Scientist: The target is a DUF2442 domain-containing protein from the Terrabacteria group: MEQIFPKVLQAVAGDNYTVYAYLNDGTVRCVDMKPMIAQGGVFEQLRDEAFFATRLTVLNDTVAWDLTGEHDPAQCIDIDPFTVADMPVTADPLETVV

The starting antibody Fv has a heavy chain (HC) and a light chain (LC), each numbered sequentially: VH: QVQLKESGPGLVAPSQSLSITCTVSGFPFTLSNFNWVRQPPGKGLEWLGMIVNKSVTYYNSALKSRLSISKDNSKSQVFLKMNSLHTDDTARYYCARQLLISLDYWGQGTTLTVSS VL: DIQMTQSPASLSASVGETVTITCRASGNIDNELAWYQQKQGKSPQLLVYYASRLADGVPSRFSGSGSGTQYSLKINSLQPEDFGSYYCQHNYNNRLTFGGGTKLEIK

Here is the predicted structure of the unmutated complex.
């Protein structure tokens, strides 16, 4: 009945080319980037662990890596938000000690 | 326990530079997003900038040329630097953790007075 | 950029009354709005996130509502500890914008 376009609200780098994506539906998704990196093309740059960890942000309402440092939505590596929404739900890696 | 604590110089002369440190504990520091917000006396809140994950920064466009935000993950510290200070920069400066679209933990803030 | 217009700028009310504070965005913000309370001399505290979700420990007399460009914070049955300043906030493309604030004073 209700349809929402998936949006990523926050993206957090995990270990071993993992991204934790916080969706507007209230879930956190575990995104394993290794298959996309293995396919090559634009994702090949993400093999560099420093690039993977230091360029990760949210652009275009999805998981993105900022290529230029200028935060240009057209100059980034990004993931289809529907692909993110198909990833497994996981626990919140930012859960605080209360 | 979650804690954010700002420390800075208190009083600075015009045209000089500001450096404020936010020391953080109680949650995963390296993975977290942090924001700087200031409040002039008797005024509202003004966003200064954020640091996302390890090093991606975004700034208030009106202030961008004067601001620098960075992190030291080994010390669990976030830094705000601001150049070319004016008396209008007199304010209380806060660091805050961003969770999703909101600022869920705030420090107590530190007061900066810019005066000759 | 999205502009946030918060009203009223100040409001006087008595303990036990119900008040509503509004925040209008210059464009659709899809419930990406938070509300903060700041008591005199203290740092802001998160009350509501994603337009209507109460932060942990916030009393149920607070509620957020709205959609699109118009959002409200409602405080039912005001208590003495509720007096202070209130701010809305939106995050647009990694840029935070605060409303101008509402000072809620005891009558």
């Amino acid at each position: 009945m209700e349809q929402i376009f998936p949006k990523v609200l926050q993206a957090v780098a995990g270990d071993n080319y993992t991204v934790y994506a916080y969706l507007n539906d209230g879930t956190v998704r575990c995104v394993d980037m290794k298959p996309m990196i293995a396919q090559g093309g634009v994702f090949e740059q993400l093999r560099d662990e420093a690039f993977f960890a230091t360029r990760l942000t949210v652009l275009n309402d999805t998981v993105a890596w900022d290529l230029t440092g200028e935060h240009d939505p057209a100059q980034c590596i990004d993931i289809d938000p529907f692909t993110v929404a198909d990833m497994p739900v996981t626990a919140d890696p930012l859960e605080t000690v209360v | 326990q979650v804690q954010l604590k700002e420390s800075g110089p208190g009083l600075v002369a015009p045209s000089q530079s500001l450096s404020i440190t936010c020391t953080v504990s109680g949650f995963p520091f390296t993975l977290s997003n942090f924001n700087w917000v200031r409040q002039p006396p008797g005024k509202g809140l003004e966003w200064l900038g954020m640091i996302v994950n390890k090093s991606v920064t975004y700034y208030n466009s009106a202030l961008k040329s004067r601001l620098s935000i960075s992190k030291d993950n080994s010390k669990s510290q976030v830094f705000l630097k601001m150049n070319s200070l004016h008396t209008d920069d007199t304010a209380r400066y806060y660091c805050a953790r961003q969770l999703l679209i909101s600022l869920d933990y705030w420090g107590q803030g530190t007061t900066l007075t810019v005066s000759s | 950029d999205i502009q946030m217009t918060q009203s009223p700028a100040s409001l006087s009310a008595s303990v036990g009354e119900t008040v509503t504070i509004t925040c209008r965005a210059s464009g659709n913000i899809d419930n990406e709005l938070a509300w903060y309370q700041q008591k005199q001399g203290k740092s802001p505290q998160l009350l509501v996130y994603y337009a209507s979700r109460l932060a942990d420990g916030v009393p149920s007399r607070f509620s957020g509502s709205g959609s699109g460009t118009q959002y409200s914070l409602k405080i039912n049955s005001l208590q003495p500890e509720d007096f202070g300043s209130y701010y809305c906030q939106h995050n647009y493309n990694n840029r935070l914008t605060f409303g101008g604030g509402t000072k809620l004073e005891i009558k």

All structures and outcomes here are computed predictions, not measurements.

Does predicted binding rise after HC L99R?

Colleague: Yes, it rises. In CDR-H3, the leucine only grazes target Q10 and L94. Arginine forms salt bridges with target D92 and E95 and rests against L94 and E95, so a long, positive side chain seems to suit this acidic patch. HC I101 also gains contact with target L9. This mutant becomes the current lead.

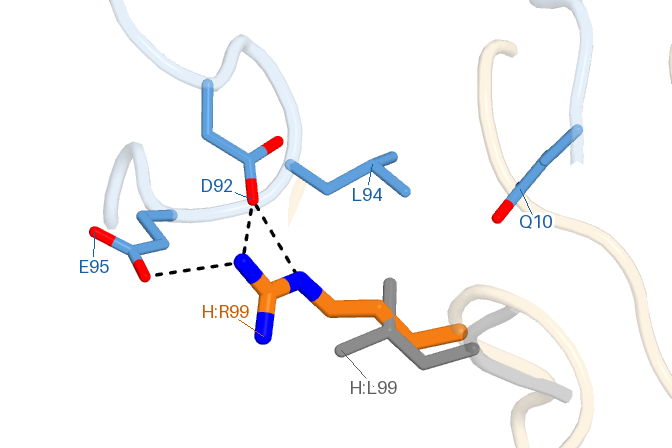
HC L99R beside target Q10, D92, L94 and E95, with the old side chain gray, the new one orange and target residues blue. Dashes in these pictures mark polar contacts in a single prediction; some don't hold up in repeat predictions, and the text doesn't count them.

Scientist: Does HC P28S reduce the binder's affinity for the target?

Colleague: No, predicted affinity stays about the same. The CDR-H1 proline lies against target L94, T96 and V98, while serine just brushes V98. That packing appears dispensable. The current lead keeps proline.

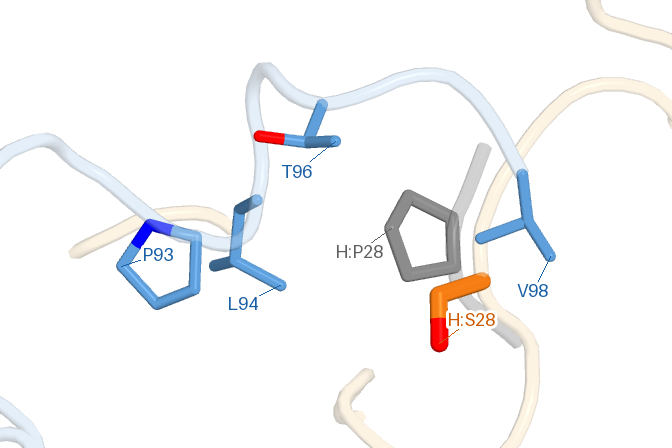
HC P28S beside target L94, T96 and V98.

Scientist: Suppose we introduce HC L100I. Is binding predicted to drop?

Colleague: No, it's predicted to rise. Both CDR-H3 residues pack against target L9 and Y22 and hydrogen-bond through their backbone to Q10. Elsewhere, HC Y105 gains contact with target T96, and HC R99 loses its packing against target E95. These contacts don't clearly explain the gain, but isoleucine is carried forward.

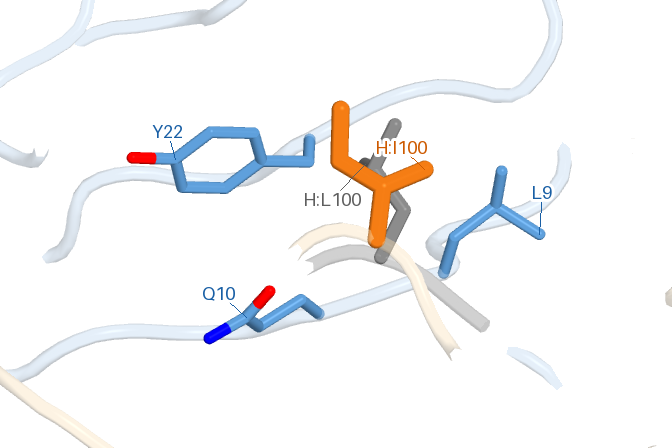
HC L100I with target L9, Q10 and Y22.

Scientist: How would you tag HC Y58F: better, worse or a tie?

Colleague: Worse, by a large predicted margin. The CDR-H2 tyrosine sits against target H71 and hydrogen-bonds to target T57. Phenylalanine keeps the H71 contact but lacks the hydroxyl, which suggests that the hydrogen bond matters in the current lead. The mutation is dropped.

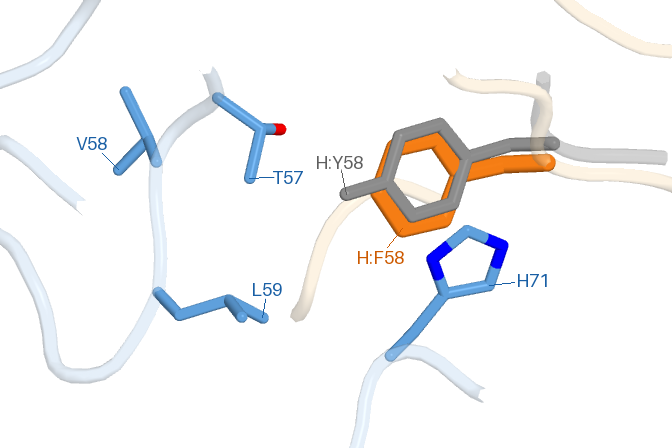
HC Y58F near target T57 and H71.

Scientist: Does binding rise with HC V52T and LC N94H together?

Colleague: No, it's predicted to fall sharply. Threonine in CDR-H2 loses valine's packing against target T57. In CDR-L3, histidine bonds to target T57, whereas asparagine bonds to the backbone of target V58. The pose shifts, and although HC K54 gains a salt bridge to target D15, HC N53 loses its hydrogen bonds to the backbone of target A11 and L56, and HC L31 leaves target V12. Neither mutation can be blamed alone, and neither is kept.

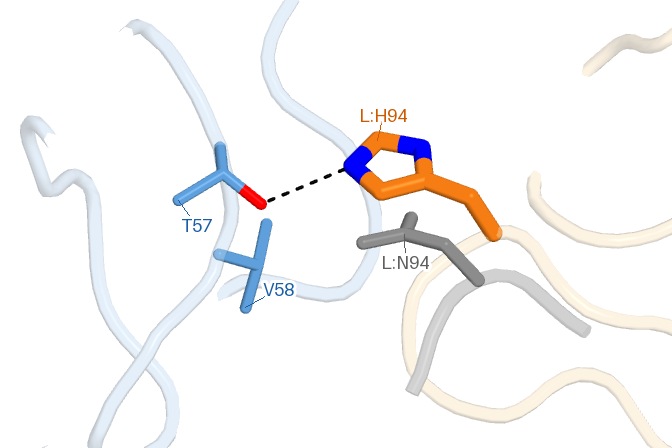
LC N94H near target T57 and V58, with the old binder laid onto the new pose.

Scientist: Does HC Y58T reduce affinity?

Colleague: Yes, it greatly reduces predicted affinity. Like phenylalanine, threonine touches target H71 but loses the hydrogen bond to target T57. LC N94 picks up a bond to that same residue, apparently without making up the difference. The current lead stands.

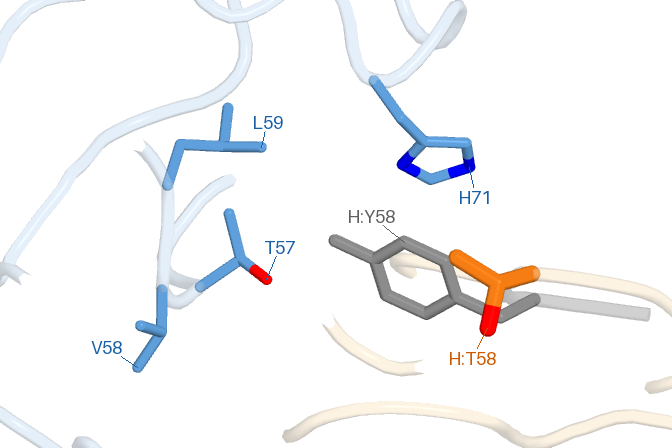
HC Y58T near target T57 and H71.

Scientist: Assume HC I100Q and LC E32L go in together. Is binding predicted to drop?

Colleague: Yes, a steep drop is predicted, so both are discarded. Glutamine retains the contacts with target L9, Q10 and Y22, though it puts a polar group on a greasy surface. Leucine in CDR-L1 removes a like charge near target D61, but gives up the salt bridge to target K7 and scarcely reaches L9. HC V56 and R99 also lose packing. Either mutation could be responsible.

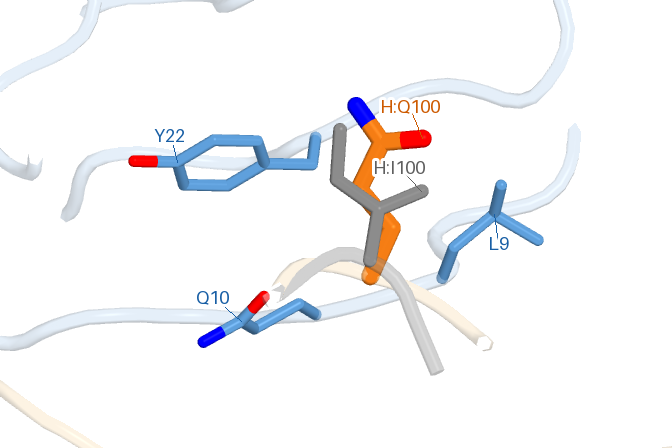
HC I100Q with target L9, Q10 and Y22.

Scientist: Is HC Y58T combined with LC N94Y better, worse or a tie?

Colleague: Better in the prediction, and both enter the current lead. HC T58 again touches target H71 without bonding to target T57. LC Y94 trades asparagine's bond to the backbone of target V58 for one to the backbone of L9, and packs against V58 and H71. LC N93 gains hydrogen bonds to target H71 as HC T57 loses its own, and HC K64 forms a salt bridge with target E70. Since HC Y58T alone fares far worse, the light-chain tyrosine appears to rescue it. Perhaps the smaller threonine leaves room for that ring, but no mutant tests LC N94Y alone.

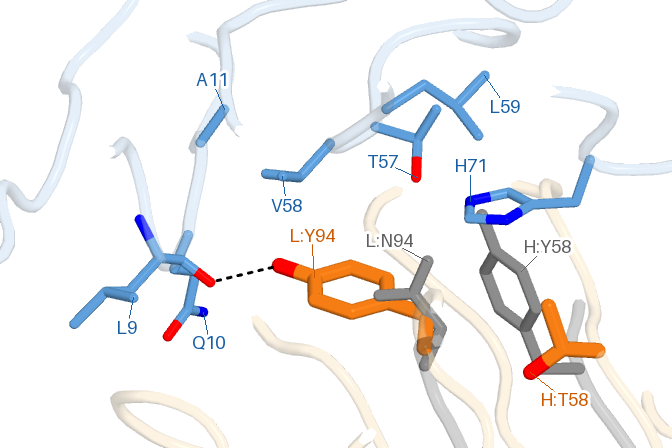
LC N94Y and HC Y58T among target L9, T57, V58 and H71.

Scientist: Does binding rise after HC Q98F plus HC I101L?

Colleague: Yes, modelled binding rises, and both CDR-H3 mutations are kept. Phenylalanine packs against target Q10, which glutamine hardly reaches, while leucine preserves isoleucine's contact with target L9. The added packing is a plausible reason, though the two effects aren't separated.

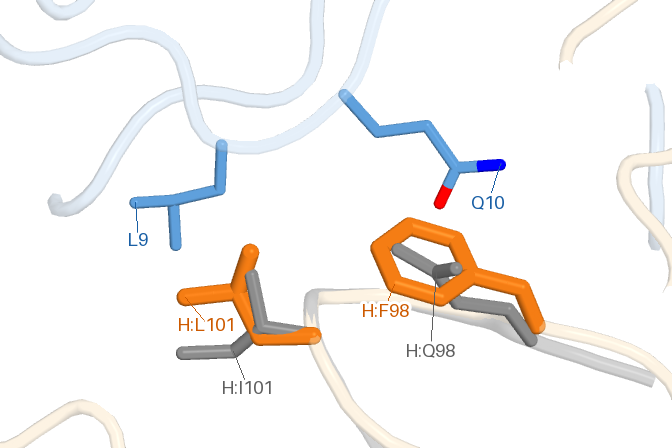
HC Q98F and HC I101L beside target L9 and Q10.

Scientist: Does HC R99G reduce affinity?

Colleague: Yes, expected affinity falls a long way. Arginine bridges to target D92 and E95 and leans on L94. Glycine has no side chain to do either and may also loosen the loop. That is inference, since this mutant yields no reliable pose. Arginine stays.

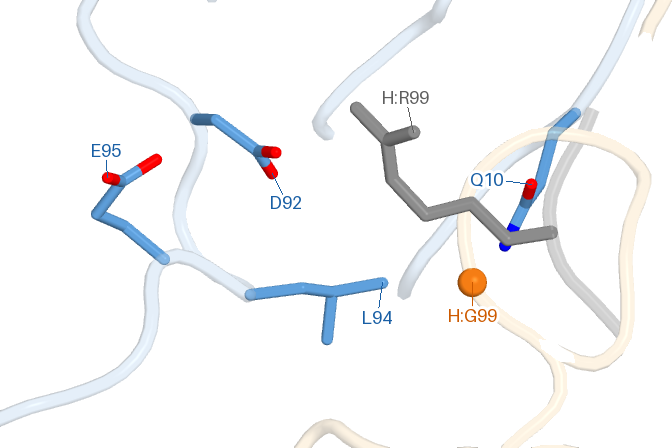
HC R99G with target D92, L94 and E95.

Scientist: Suppose we make HC G26A and HC R99K. Is binding predicted to drop?

Colleague: No, it's predicted to stay about level. Lysine keeps both salt bridges and the contact with target L94, suggesting that either long, positive side chain can serve. In CDR-H1, glycine only skims target V97 and V98, and alanine makes no lasting contact. The current lead is unchanged.

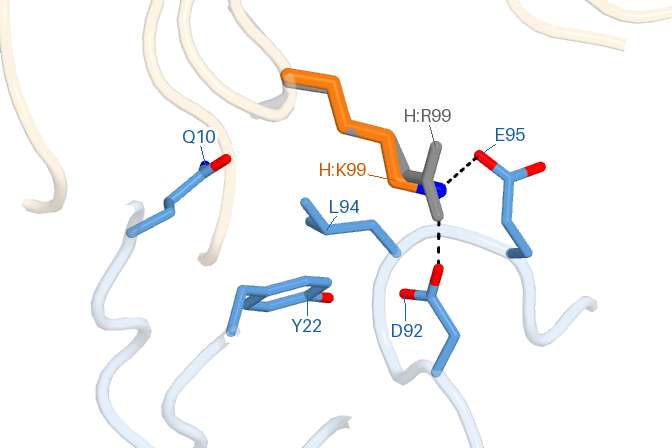
HC R99K with target D92, L94 and E95.

Scientist: Better, worse or a tie for HC F98Y?

Colleague: Far worse, as computed. Tyrosine keeps the packing against target Q10 and adds a hydrogen bond to the backbone of L9. Other contacts rearrange: LC Y94 gains some, but HC V52 leaves target T57, LC Y50 leaves target N24, and LC N93 loses one bond to target H71. Accommodating the hydroxyl may cost more than its bond returns, though the contacts don't settle this. Phenylalanine stays.

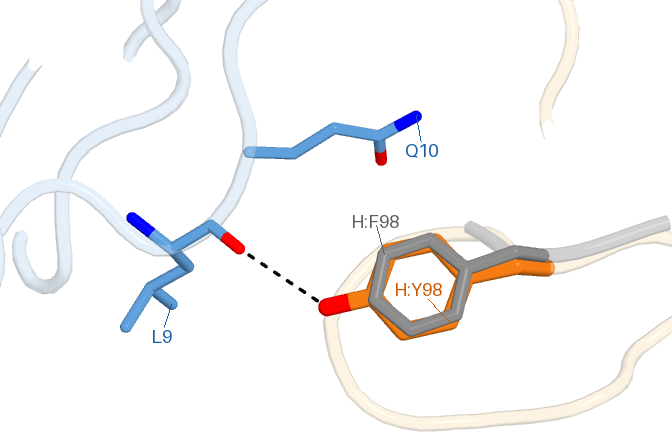
HC F98Y beside target L9 and Q10.

Scientist: Does binding rise with HC L31Q and HC S55Q?

Colleague: No, the prediction is roughly flat. In CDR-H1, glutamine rests against target V12 as leucine does. In CDR-H2, serine's hydrogen bond to the backbone of target T54 gives way to packing against that residue. HC R99 also loses contact with target L94. The pair seems tolerated, but isn't adopted.

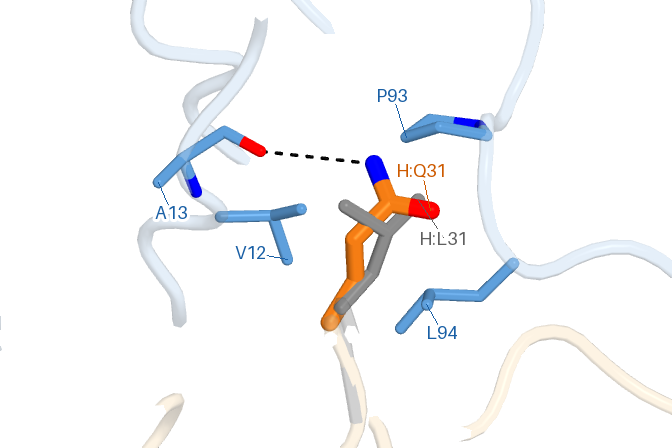
HC L31Q near target V12, A13 and L94.

Scientist: Does LC Y94V reduce affinity?

Colleague: Yes, predicted affinity drops substantially. Valine loses tyrosine's bond to the backbone of target L9 and its packing against V58 and H71, merely brushing target T57 and H71. Salt bridges to target E70 and E95 also disappear, while the heavy chain gains contacts at target T96 and V97. Tyrosine's reach and hydroxyl probably matter here, and the current lead retains it.

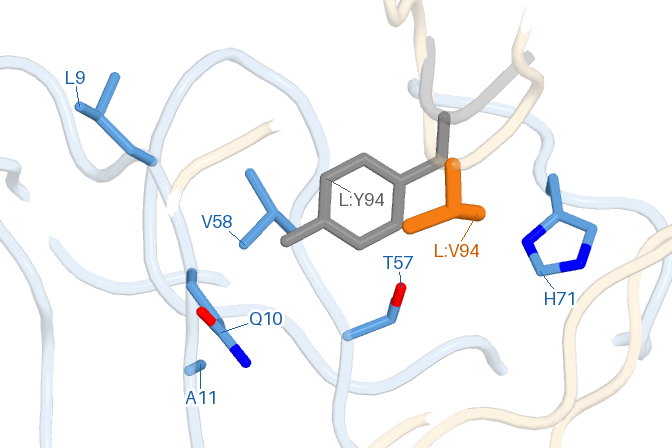
LC Y94V among target L9, T57, V58 and H71.

Scientist: Assume HC V52Y is introduced. Is binding predicted to drop?

Colleague: Yes, it's predicted to drop heavily. Valine fits against target T57, whereas tyrosine finds no stable contact. HC V56 loses target R55, HC T58 loses target H71, and HC K64 loses target E70, despite some new packing elsewhere. The ring is probably too bulky, and valine remains.

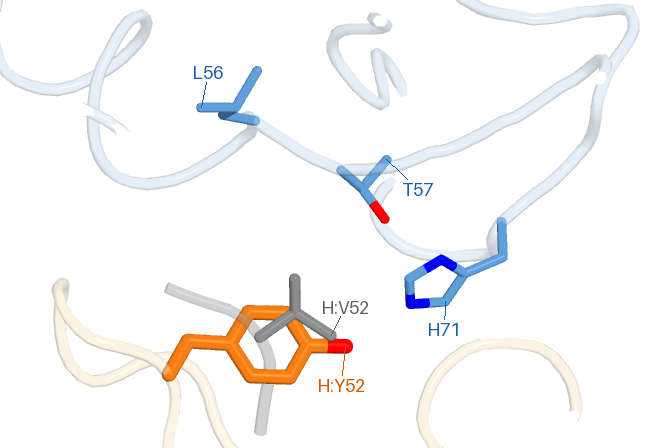
HC V52Y near target L56, T57 and H71.

Scientist: How would you tag HC R97K with HC I100L: better, worse or a tie?

Colleague: A predicted tie, so neither is kept. Lysine loses arginine's hydrogen bond to the backbone of target L94. Leucine retains target Q10 and Y22 but loses L9, and HC L31 replaces HC R99 in packing against target L94. The contacts don't explain why these losses are tolerated. Isoleucine's earlier advantage may depend on its neighbors.

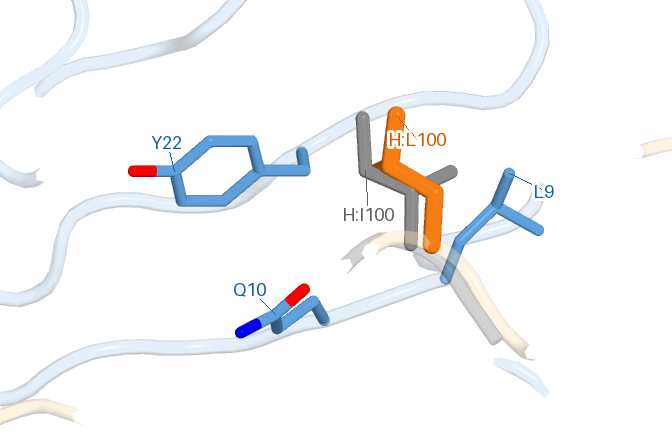
HC I100L with target L9, Q10 and Y22.

Scientist: Which design is best overall?

Colleague: The current lead, carrying HC Y58T, Q98F, L99R, L100I and I101L with LC N94Y. It is predicted to bind far better than the starting design, and its interface is modelled with confidence: VH: QVQLKESGPGLVAPSQSLSITCTVSGFPFTLSNFNWVRQPPGKGLEWLGMIVNKSVTTYNSALKSRLSISKDNSKSQVFLKMNSLHTDDTARYYCARFRILSLDYWGQGTTLTVSS VL: DIQMTQSPASLSASVGETVTITCRASGNIDNELAWYQQKQGKSPQLLVYYASRLADGVPSRFSGSGSGTQYSLKINSLQPEDFGSYYCQHNYNYRLTFGGGTKLEIK

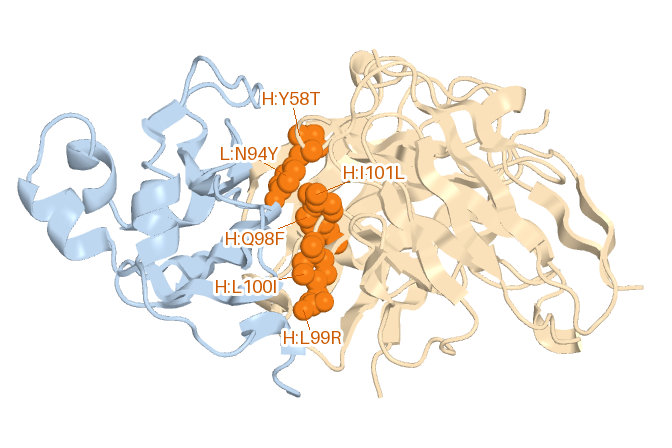
The whole final complex, with the target pale blue, the binder pale orange and side chains that differ from the start as orange spheres.

Scientist: So what does this target want from a binder?

Colleague: The predictions favor a long, positive side chain at HC 99, arginine or lysine, facing target D92 and E95. Around it, they favor hydrophobic CDR-H3 residues over target L9, Q10 and Y22, namely HC F98, isoleucine or leucine at HC 100, and HC L101.

Near target T57, V58 and H71, they favor a tyrosine that both packs and hydrogen-bonds. HC Y58 can supply it, but LC Y94 paired with HC T58 does better. Compact, nonpolar HC V52 suits target T57, with HC N53 bonding to the target's backbone beside it. Acidic LC D30 and E32 pair with target K7, although their value is never isolated.

There appears to be more freedom at HC 26, 28, 31 and 55. The predictions argue against glycine at HC 99, tyrosine at HC 52 or 98, and removing the tyrosine beside target H71 without supplying another.